The target is a toxin from Alphaproteobacteria, possibly represented here by a single domain, and the binder is a nanobody.

Target sequence: MRLQFLPAARADLDAIFDYTVKQWGLAQAERYLRDMQATCESLRAGRIKGRSAEHVRSGYRKAASGSHMIYFKLADERLIVVRILHQSMDVERHL

Starting nanobody sequence: QVQLVESGGGLVQPGRSLRLSCAASGYLIDFFTMAWYRQAPGKQRELVASITRSGSTYYADSVKGRFTISRDNGKNTVYLQMNSLKPEDTAVYYCNVGLGDYWGQGTQVTVSS

Co-folded model of the target and the binder:
């Protein structure tokens, strides 16, 4: 199974990185994004499953990493990361 | 699984060039400092070169002016161009993400007459 980040999710990672660098410096930002991508890999490998996000969109699942929630779906032998949103965000407006 | 695969090593004569590649999979390298280390027999692993997300580079004094690190985020790949190779450059070369977090298996470079 392959891991894929949609364009919106890549943009989310860029924004998270820039914010984290500004607030806590480069080393923290690299660690934070490393942990997020490690969570994505664990989901791809089936080591963790995440939780249902059906109330947001049919077929969507979610998993937390730090202060963010990773929204993803499984399709065509791929784990597809759709968005990565701060847990305080209104998810329905951003999905 | 996060994997780093080094390639491009080999046996070459002094003064020649090699280009090492490090292909990453399961992991976007865009956001991270990428580095090449090397380890000669009986020596500690040493940092050879690094490149940040913004493209800023560092080189060890022993390779400055001869080696060039670069990255192609579209191919999820990091390169080390090694020119004017010397016997002292003989080592196993390792690709690294996050200054110590993930390592490849290494590729052997041997510079000998």
């Amino acid at each position: 199974m392959r891991l894929q980040f949609l364009p919106a999710a890549r943009a989310d990672l860029d924004a998270i990185f820039d914010y984290t660098v500004k607030q806590w410096g480069l080393a923290q930002a690299e660690r934070y994004l490393r942990d997020m991508q490690a969570t994505c890999e664990s989901l791809r490998a089936g080591r963790i499953k995440g939780r249902s996000a059906e109330h947001v969109r049919s077929g969507y699942r979610k998993a937390a990493s730090g202060s963010h929630m990773i929204y993803f779906k499984l399709a065509d032998e791929r784990l597809i990361v759709v968005r990565i949103l701060h847990q305080s965000m209104d998810v329905e407006r951003h999905l | 699984q996060v994997q780093l695969v080094e390639s491009g090593g080999g046996l070459v004569q002094p003064g020649r060039s090699l280009r090492l590649s490090c292909a990453a999979s399961g992991y976007l390298i865009d956001f991270f400092t990428m580095a090449w280390y090397r380890q000669a027999p009986g020596k500690q692993r040493e940092l050879v070169a690094s490149i940040t997300r913004s493209g800023s580079t560092y080189y060890a004094d022993s390779v400055k002016g001869r080696f060039t690190i670069s990255r192609d985020n579209g191919k999820n790949t990091v390169y080390l161009q090694m020119n004017s190779l010397k016997p002292e450059d003989t080592a196993v070369y390792y690709c690294n993400v996050g200054l110590g977090d993930y390592w490849g298996q290494g590729t052997q470079v041997t510079v000998s007459s």

The site is a largely helical surface of the toxin, where hydrophobic residues such as Leu13, Phe17 and Leu33 lie among the polar Arg10, Asp14, Glu30, Arg34 and Gln37, with Leu3 and Phe5 contributed by a strand. Numbering is sequential along each chain and follows no antibody scheme. All structures and effects on binding are computed, not measured, and reflect a prediction model's assessment of the interface. Each round makes replacements in the incumbent, the best nanobody so far, and is judged against it. The first incumbent is the starting design, which has no reliably predicted binding mode.

Round 1 changes phenylalanine 31 to tyrosine in CDR1 and arginine 53 to glutamine in CDR2, and the variant ranks lower. Neither it nor its parent is placed reliably on the toxin, so contacts cannot explain the decline.

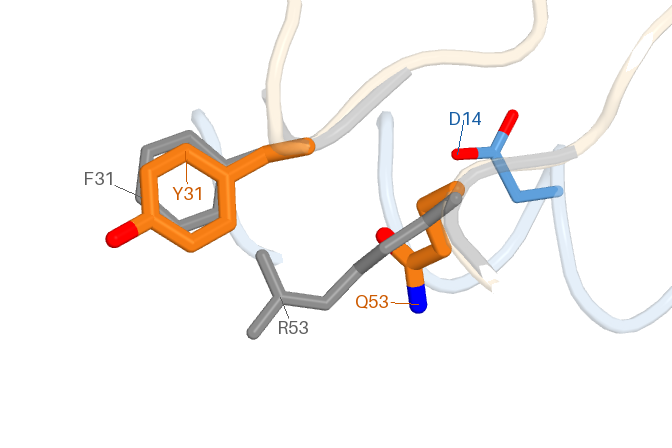
Replacement of phenylalanine 31 to tyrosine and arginine 53 to glutamine near target Asp14, with the old binder laid onto the new pose (old side chains gray, new ones orange, target residues blue). Only one of the repeated predictions is pictured each time, with dashes for its possible hydrogen bonds; only those that persist from model to model count as bonds in the text.

Round 2 takes leucine 28 to phenylalanine and phenylalanine 31 to valine, both in CDR1. The modelled interface improves greatly, and this variant becomes the incumbent. A defined pose emerges, with Phe28 nestled against target Phe5, Leu13, Leu33 and Gln37, and Val31 resting on target Phe17. An aromatic ring plausibly anchors the loop in this mostly hydrophobic patch, although the replacements are not tested separately.

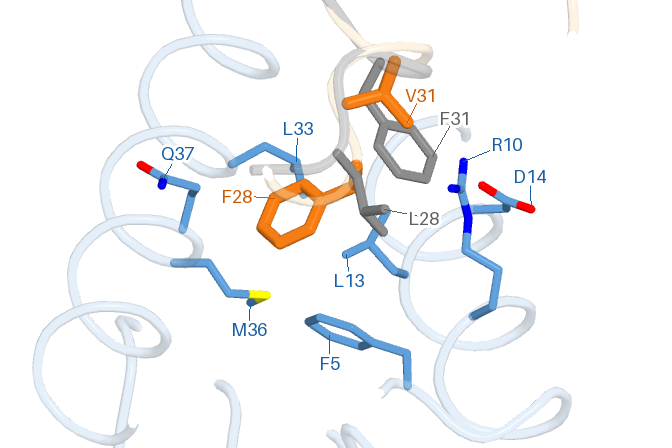
Leucine 28 to phenylalanine and phenylalanine 31 to valine, with target Phe5, Leu13 and Leu33.

In round 3, phenylalanine 28 to leucine, valine 31 to isoleucine and, in CDR3, tyrosine 102 to phenylalanine leave the ranking essentially unchanged, and the incumbent stays. Leu28 no longer reaches target Leu33, but Ile31 now touches it, along with target Arg10 and Phe17. Phe102 gives up a hydrogen bond to target Gln37 and lies against target Arg34, while binder Tyr27 picks up target Arg44. Gains and losses may cancel.

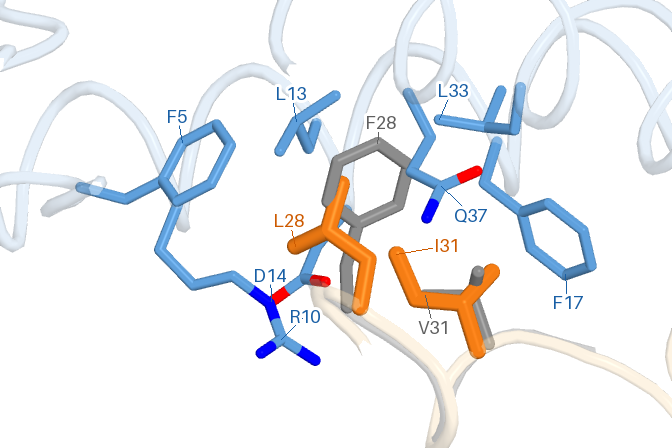
Phenylalanine 28 to leucine and valine 31 to isoleucine, with target Phe5, Phe17 and Leu33.

Round 4 pairs phenylalanine 28 to isoleucine with aspartate 101 to glutamine in CDR3, and the variant ranks far lower. No dependable pose remains. Because binder Asp101 only grazes target Arg34 in the incumbent, loss of the ring at 28 is the likelier cause.

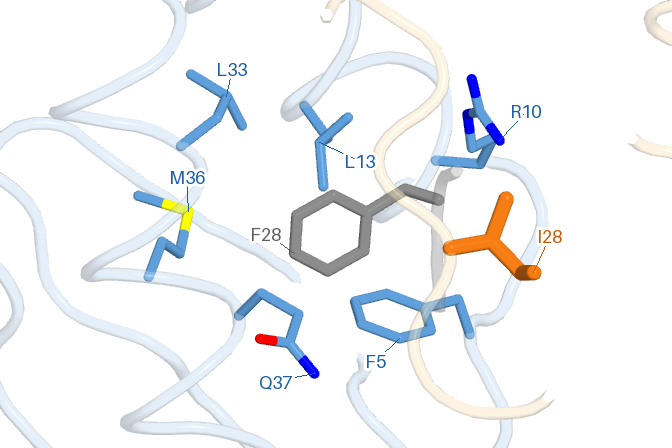
Phenylalanine 28 to isoleucine, with the variant laid onto the earlier design's pose beside target Phe5, Leu13 and Leu33.

Round 5 combines phenylalanine 28 to proline, threonine 52 to alanine and leucine 99 to lysine. The modelled interface deteriorates sharply, and the binder's position becomes uncertain. Besides the ring at 28, the variant loses Thr52 of CDR2, which leans on target Leu26, and Leu99 of CDR3, which covers target Ala27 and Glu30. Proline may also constrain CDR1 unfavorably.

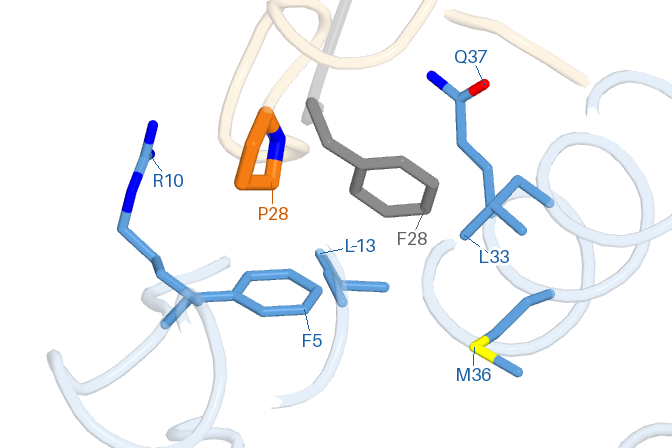
Phenylalanine 28 to proline, with target Phe5, Leu13 and Leu33.

With phenylalanine 28 to leucine and threonine 33 to serine, round 6 ranks much lower. The pose is unresolved. In the incumbent, Thr33 of CDR1 forms backbone and side-chain hydrogen bonds with target Glu30. Serine keeps the hydroxyl but lacks the methyl group that may orient it. Leu28 is tolerated in round 3, so either Ser33 is costly or leucine needs the support it has there.

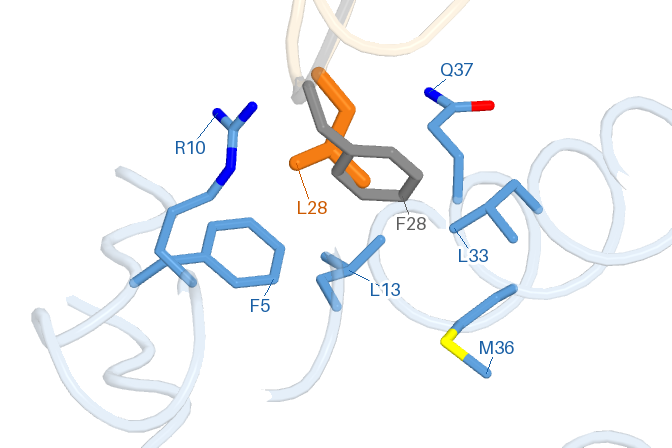
Phenylalanine 28 to leucine, with target Phe5, Leu33 and Gln37.

Round 7 introduces tyrosine 27 to tryptophan, aspartate 30 to arginine and glycine 100 to methionine, and the modelled interface deteriorates severely. No trustworthy placement is found. In the incumbent's CDR1, Tyr27 lies on target Leu3, Phe5 and Gln37 and hydrogen bonds to target Glu41, while Asp30 forms a salt bridge with target Arg10. Reversing that charge could create repulsion, and tryptophan may fit poorly. Gly100 of CDR3 has no consistent contact to lose.

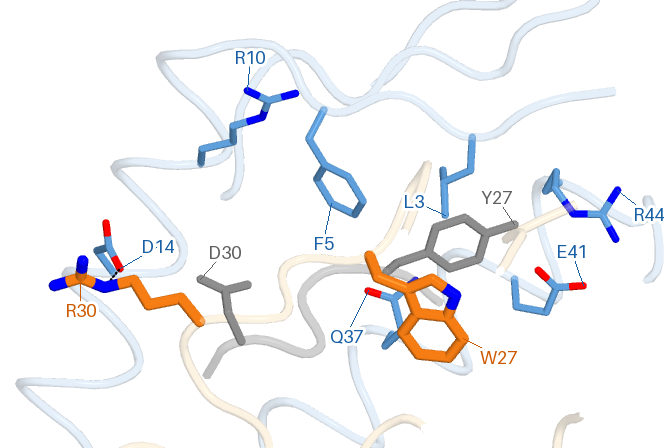
Tyrosine 27 to tryptophan and aspartate 30 to arginine, with target Leu3, Phe5, Arg10 and Glu41.

Round 8 brings phenylalanine 28 to leucine, aspartate 30 to methionine and leucine 99 to isoleucine. The result ranks far below the incumbent. It has no settled pose, perhaps because the ring at 28 and the salt bridge to target Arg10 go together while the side chain covering target Ala27 and Glu30 changes shape.

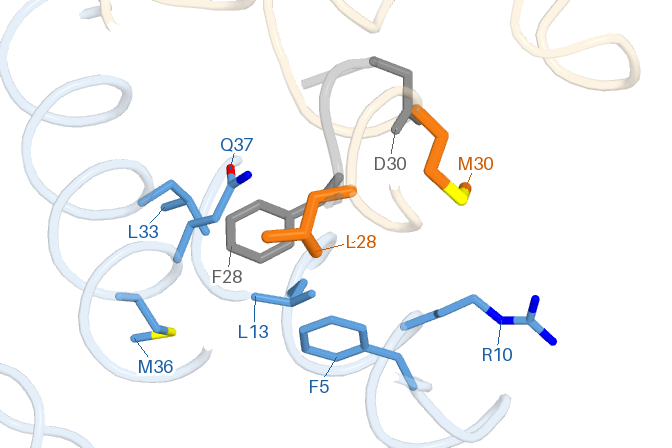
Phenylalanine 28 to leucine and aspartate 30 to methionine, with target Phe5, Arg10 and Leu33.

In round 9, with valine 31 to tyrosine, phenylalanine 32 to tyrosine and tyrosine 58 to asparagine, the modelled interface improves, and all three are carried forward. Whereas Val31 touches only target Phe17, Tyr31 spans target Leu13, Asp14, Phe17 and Leu33 and hydrogen bonds to the side chain and backbone of Asp14. Tyr32, also in CDR1, keeps its contact with target Glu30 and trades target Leu33 and Arg34 for a hydrogen bond to target Gln37. Position 58 in CDR2 stays off the interface. Binder Phe28 also reaches target Met36, and binder Arg53 no longer sits near the like-charged target Arg10. Tyrosine seems suited to a hydrophobic patch with a polar rim, though Tyr31 does not rescue round 1, where Leu28 and Gln53 accompany it.

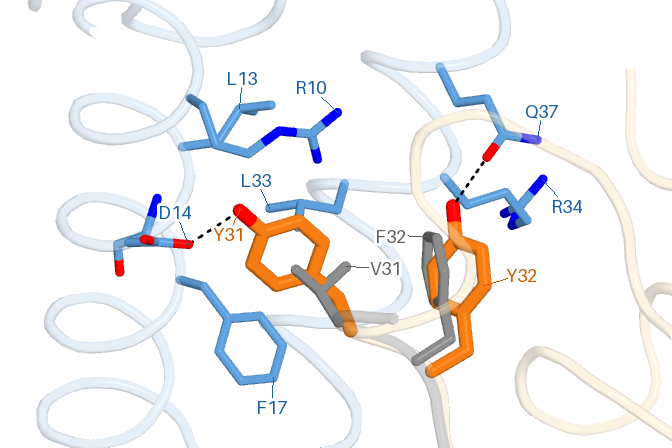
Valine 31 to tyrosine and phenylalanine 32 to tyrosine, with target Asp14, Phe17 and Gln37.

Round 10 changes isoleucine 29 to valine and aspartate 101 to asparagine. The variant ranks higher and takes over as incumbent. Position 29 in CDR1 makes no lasting contact either way. Asp101 has by now acquired a salt bridge with target Arg34, which Asn101 gives up while staying against that side chain, and binder Tyr102 joins it there. The added packing may help, but the contacts do not clearly explain the gain.

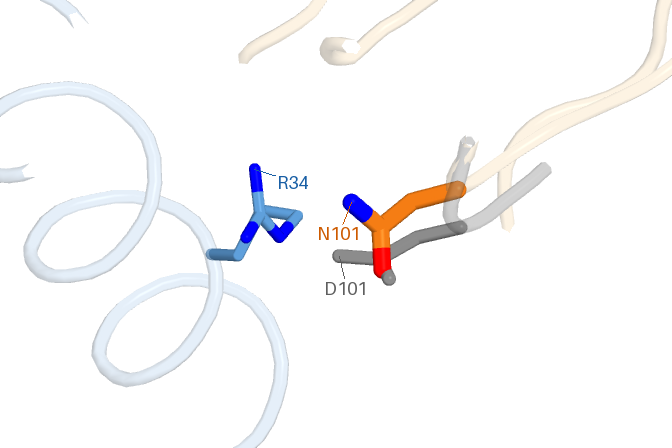
Aspartate 101 to asparagine, with target Arg34.

Round 11 makes aspartate 30 to isoleucine, leucine 99 to glycine and glycine 100 to threonine, with no clear change in rank, so none is kept. The salt bridge to target Arg10 and the cover over target Ala27 and Glu30 disappear, as do backbone hydrogen bonds involving binder Tyr27 and Gly98. In exchange, Thr100 meets target Arg34, and binder Tyr27 moves from target Leu3 to Arg10 and Leu13. Binder Asp30 and Leu99 thus appear dispensable in this combination.

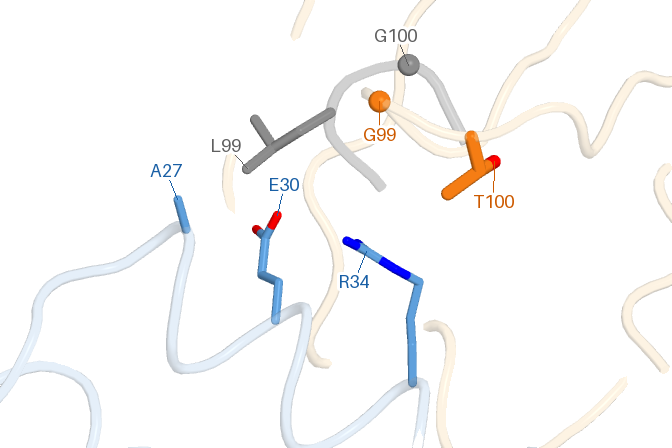
Leucine 99 to glycine and glycine 100 to threonine, with target Ala27, Glu30 and Arg34.

After phenylalanine 28 to serine, tyrosine 31 to asparagine and tyrosine 32 to phenylalanine in round 12, the modelled interface deteriorates drastically. The binder can no longer be placed with confidence. Small polar side chains probably cannot cover target Phe5, Leu13, Phe17 and Leu33 as the rings do, and Phe32 lacks the hydroxyl that engages target Gln37.

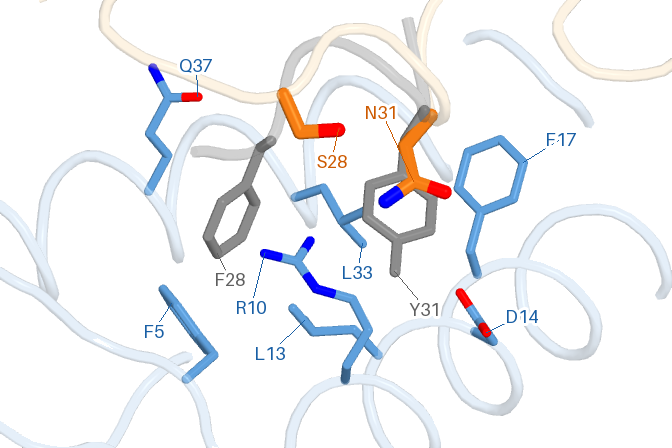
Tyrosine 31 to asparagine and phenylalanine 28 to serine, with the variant laid onto the earlier design's pose beside target Phe5, Asp14 and Phe17.

Round 13, tyrosine 31 to lysine with asparagine 101 to glutamate, ranks far lower. The binder adopts another pose, in which Lys31 merely brushes target Arg10 and Glu101 scarcely meets target Arg34. Neither forms the salt bridge that target Asp14 or Arg34 might offer, and losing the tyrosine's packing and hydrogen bonds is the probable cost.

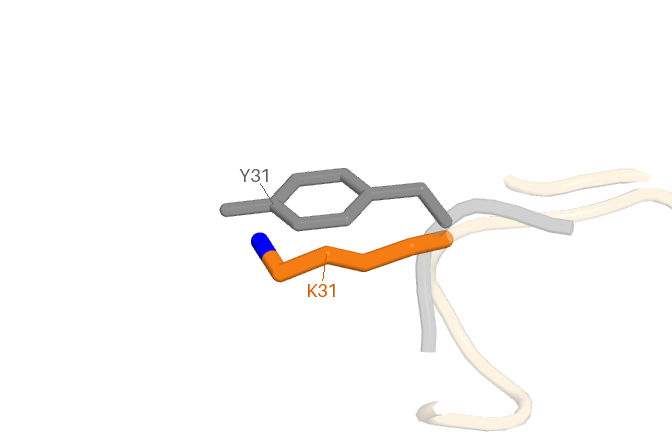
Tyrosine 31 to lysine, with the old binder laid onto the new pose and no target residue close enough to be drawn.

Round 14 takes threonine 57 to alanine in CDR2 and glycine 98 to leucine in CDR3. The modelled interface deteriorates strongly. Position 57 has no stable contact before or after, but Gly98 makes a backbone hydrogen bond with target Arg34, whereas Leu98 ends up on target Phe17 in a different pose. The original arrangement may leave no room for leucine here.

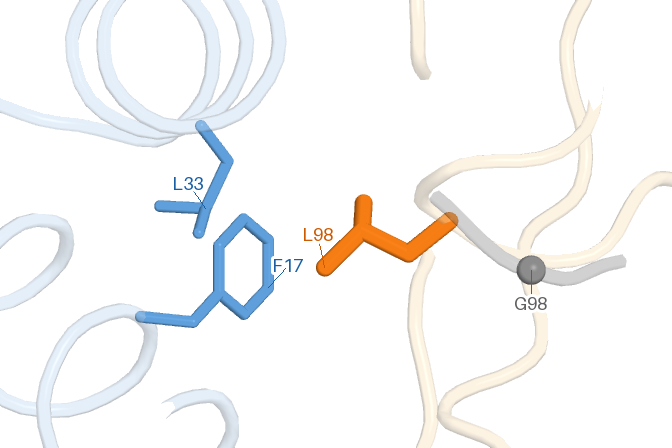
Glycine 98 to leucine near target Phe17 and Leu33, with the old binder laid onto the new pose.

In round 15, tyrosine 27 to phenylalanine, tyrosine 31 to arginine and tyrosine 32 to phenylalanine produce a much lower ranking. The binder docks differently: Phe27 and Arg31 find no regular partner, and Phe32 moves from target Glu30, Arg34 and Gln37 to target Arg10. As with lysine, a positive charge at 31 seems a poor substitute for the ring, although the lost hydroxyls may contribute.

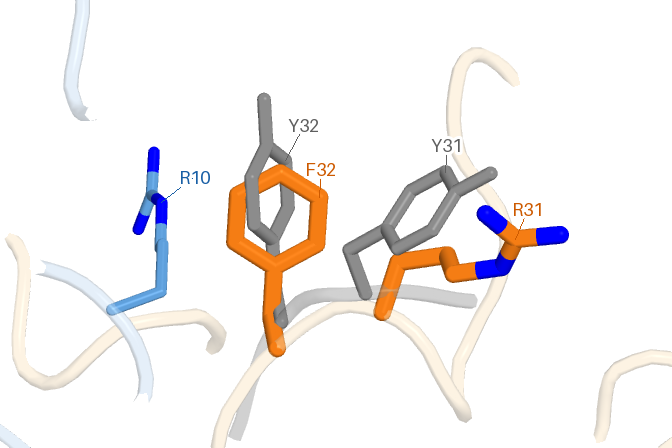
Tyrosine 31 to arginine and tyrosine 32 to phenylalanine near target Arg10, with the old binder laid onto the new pose.

Round 16 changes tyrosine 27 to methionine, tyrosine 32 to leucine and tyrosine 102 to methionine, and the modelled interface deteriorates substantially. Met27 retains target Leu3 and Phe5 and adds target Gln37 and Cys40, but loses the backbone hydrogen bond to target Arg10. Leu32 still touches target Glu30 and Arg34, while Met102 disengages, and neither can hydrogen bond to target Gln37 as the tyrosines do. Binder Tyr31 gains a hydrogen bond to target Arg10, but binder Arg53 again approaches that positive charge. Extra hydrophobic contact apparently cannot offset the polar losses.

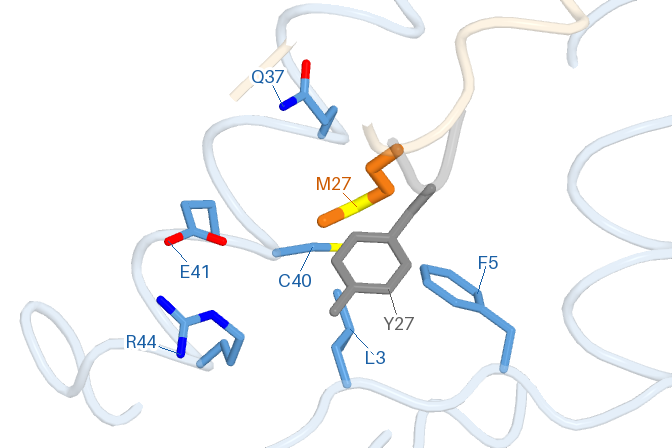
Tyrosine 27 to methionine, with target Leu3, Phe5, Gln37 and Cys40.

With phenylalanine 28 to isoleucine and threonine 33 to lysine, round 17 ranks far lower. Ile28 keeps target Phe5 and Gln37 but falls short of target Leu13, Leu33 and Met36. Lys33 preserves only the backbone hydrogen bond to target Glu30, despite its complementary charge. The pose slips, breaking the backbone hydrogen bonds of binder Tyr27 and Gly98 and pulling binder Tyr102 off target Arg34. Both replacements plausibly loosen the fit.

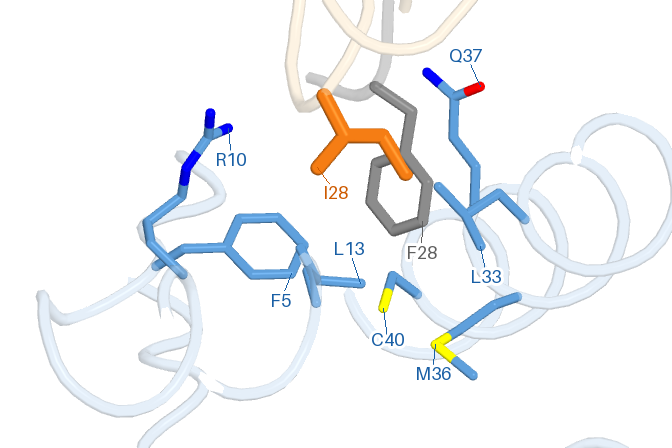
Phenylalanine 28 to isoleucine, with target Phe5, Leu13, Leu33 and Met36.

Round 18 pairs tyrosine 27 to arginine with leucine 99 to glycine, and the variant ranks lower. Arg27 maintains the contact with target Phe5 and the backbone hydrogen bond to target Arg10, and bonds to the backbone of target Leu3, but brings its charge close to target Arg2. Gly99 vacates target Ala27 and Glu30, and binder Tyr102 leaves target Arg34. Since Gly99 is tolerated in round 11, repulsion at 27 is a reasonable suspect, though Thr100 may compensate in that earlier variant.

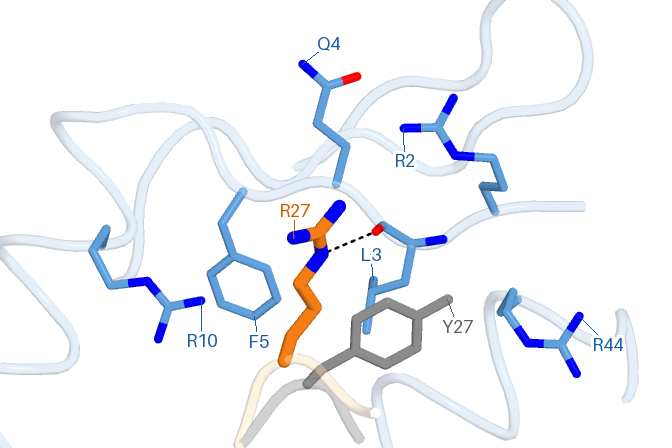
Tyrosine 27 to arginine, with target Arg2, Leu3, Phe5 and Arg10.

The best design overall is that of round 10, which ranks far above the start and has a confidently predicted interface. It differs from the start by Phe28, Val29, Tyr31, Tyr32, Asn58 and Asn101.

Final nanobody sequence: QVQLVESGGGLVQPGRSLRLSCAASGYFVDYYTMAWYRQAPGKQRELVASITRSGSTNYADSVKGRFTISRDNGKNTVYLQMNSLKPEDTAVYYCNVGLGNYWGQGTQVTVSS

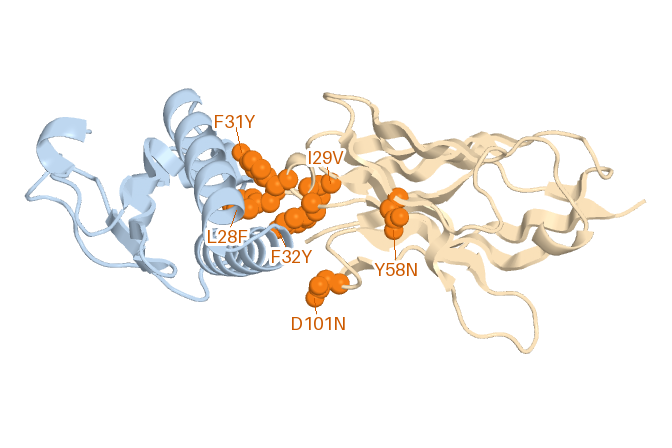
The whole final complex, with the target pale blue, the binder pale orange and side chains that differ from the start as orange spheres.

For this toxin, the predictions favor an interface carried by an aromatic CDR1. Phenylalanine at binder position 28 covers target Phe5, Leu13, Leu33 and Met36, and tyrosine at 31 combines packing on target Phe17 with hydrogen bonds to target Asp14. Tyrosine also suits position 27, over target Leu3 and Phe5, and positions 32 and 102, which hydrogen bond to target Gln37. Threonine at 33 engages target Glu30, while glycine at 98 and a neutral asparagine at 101 fit beside target Arg34. In CDR2, Thr52 rests on target Leu26, and Arg53 pairs with target Asp14 and lies against target Phe17. Binder Asp30 and Leu99 add contacts but appear more negotiable.

The predictions disfavor smaller side chains at 28, where leucine holds level in only one combination, as well as positive charges at 27, 30, 31 and 33, bulk at 98, and loss of the hydroxyl at 32. Because every round makes several replacements together, these preferences are inferred from combinations.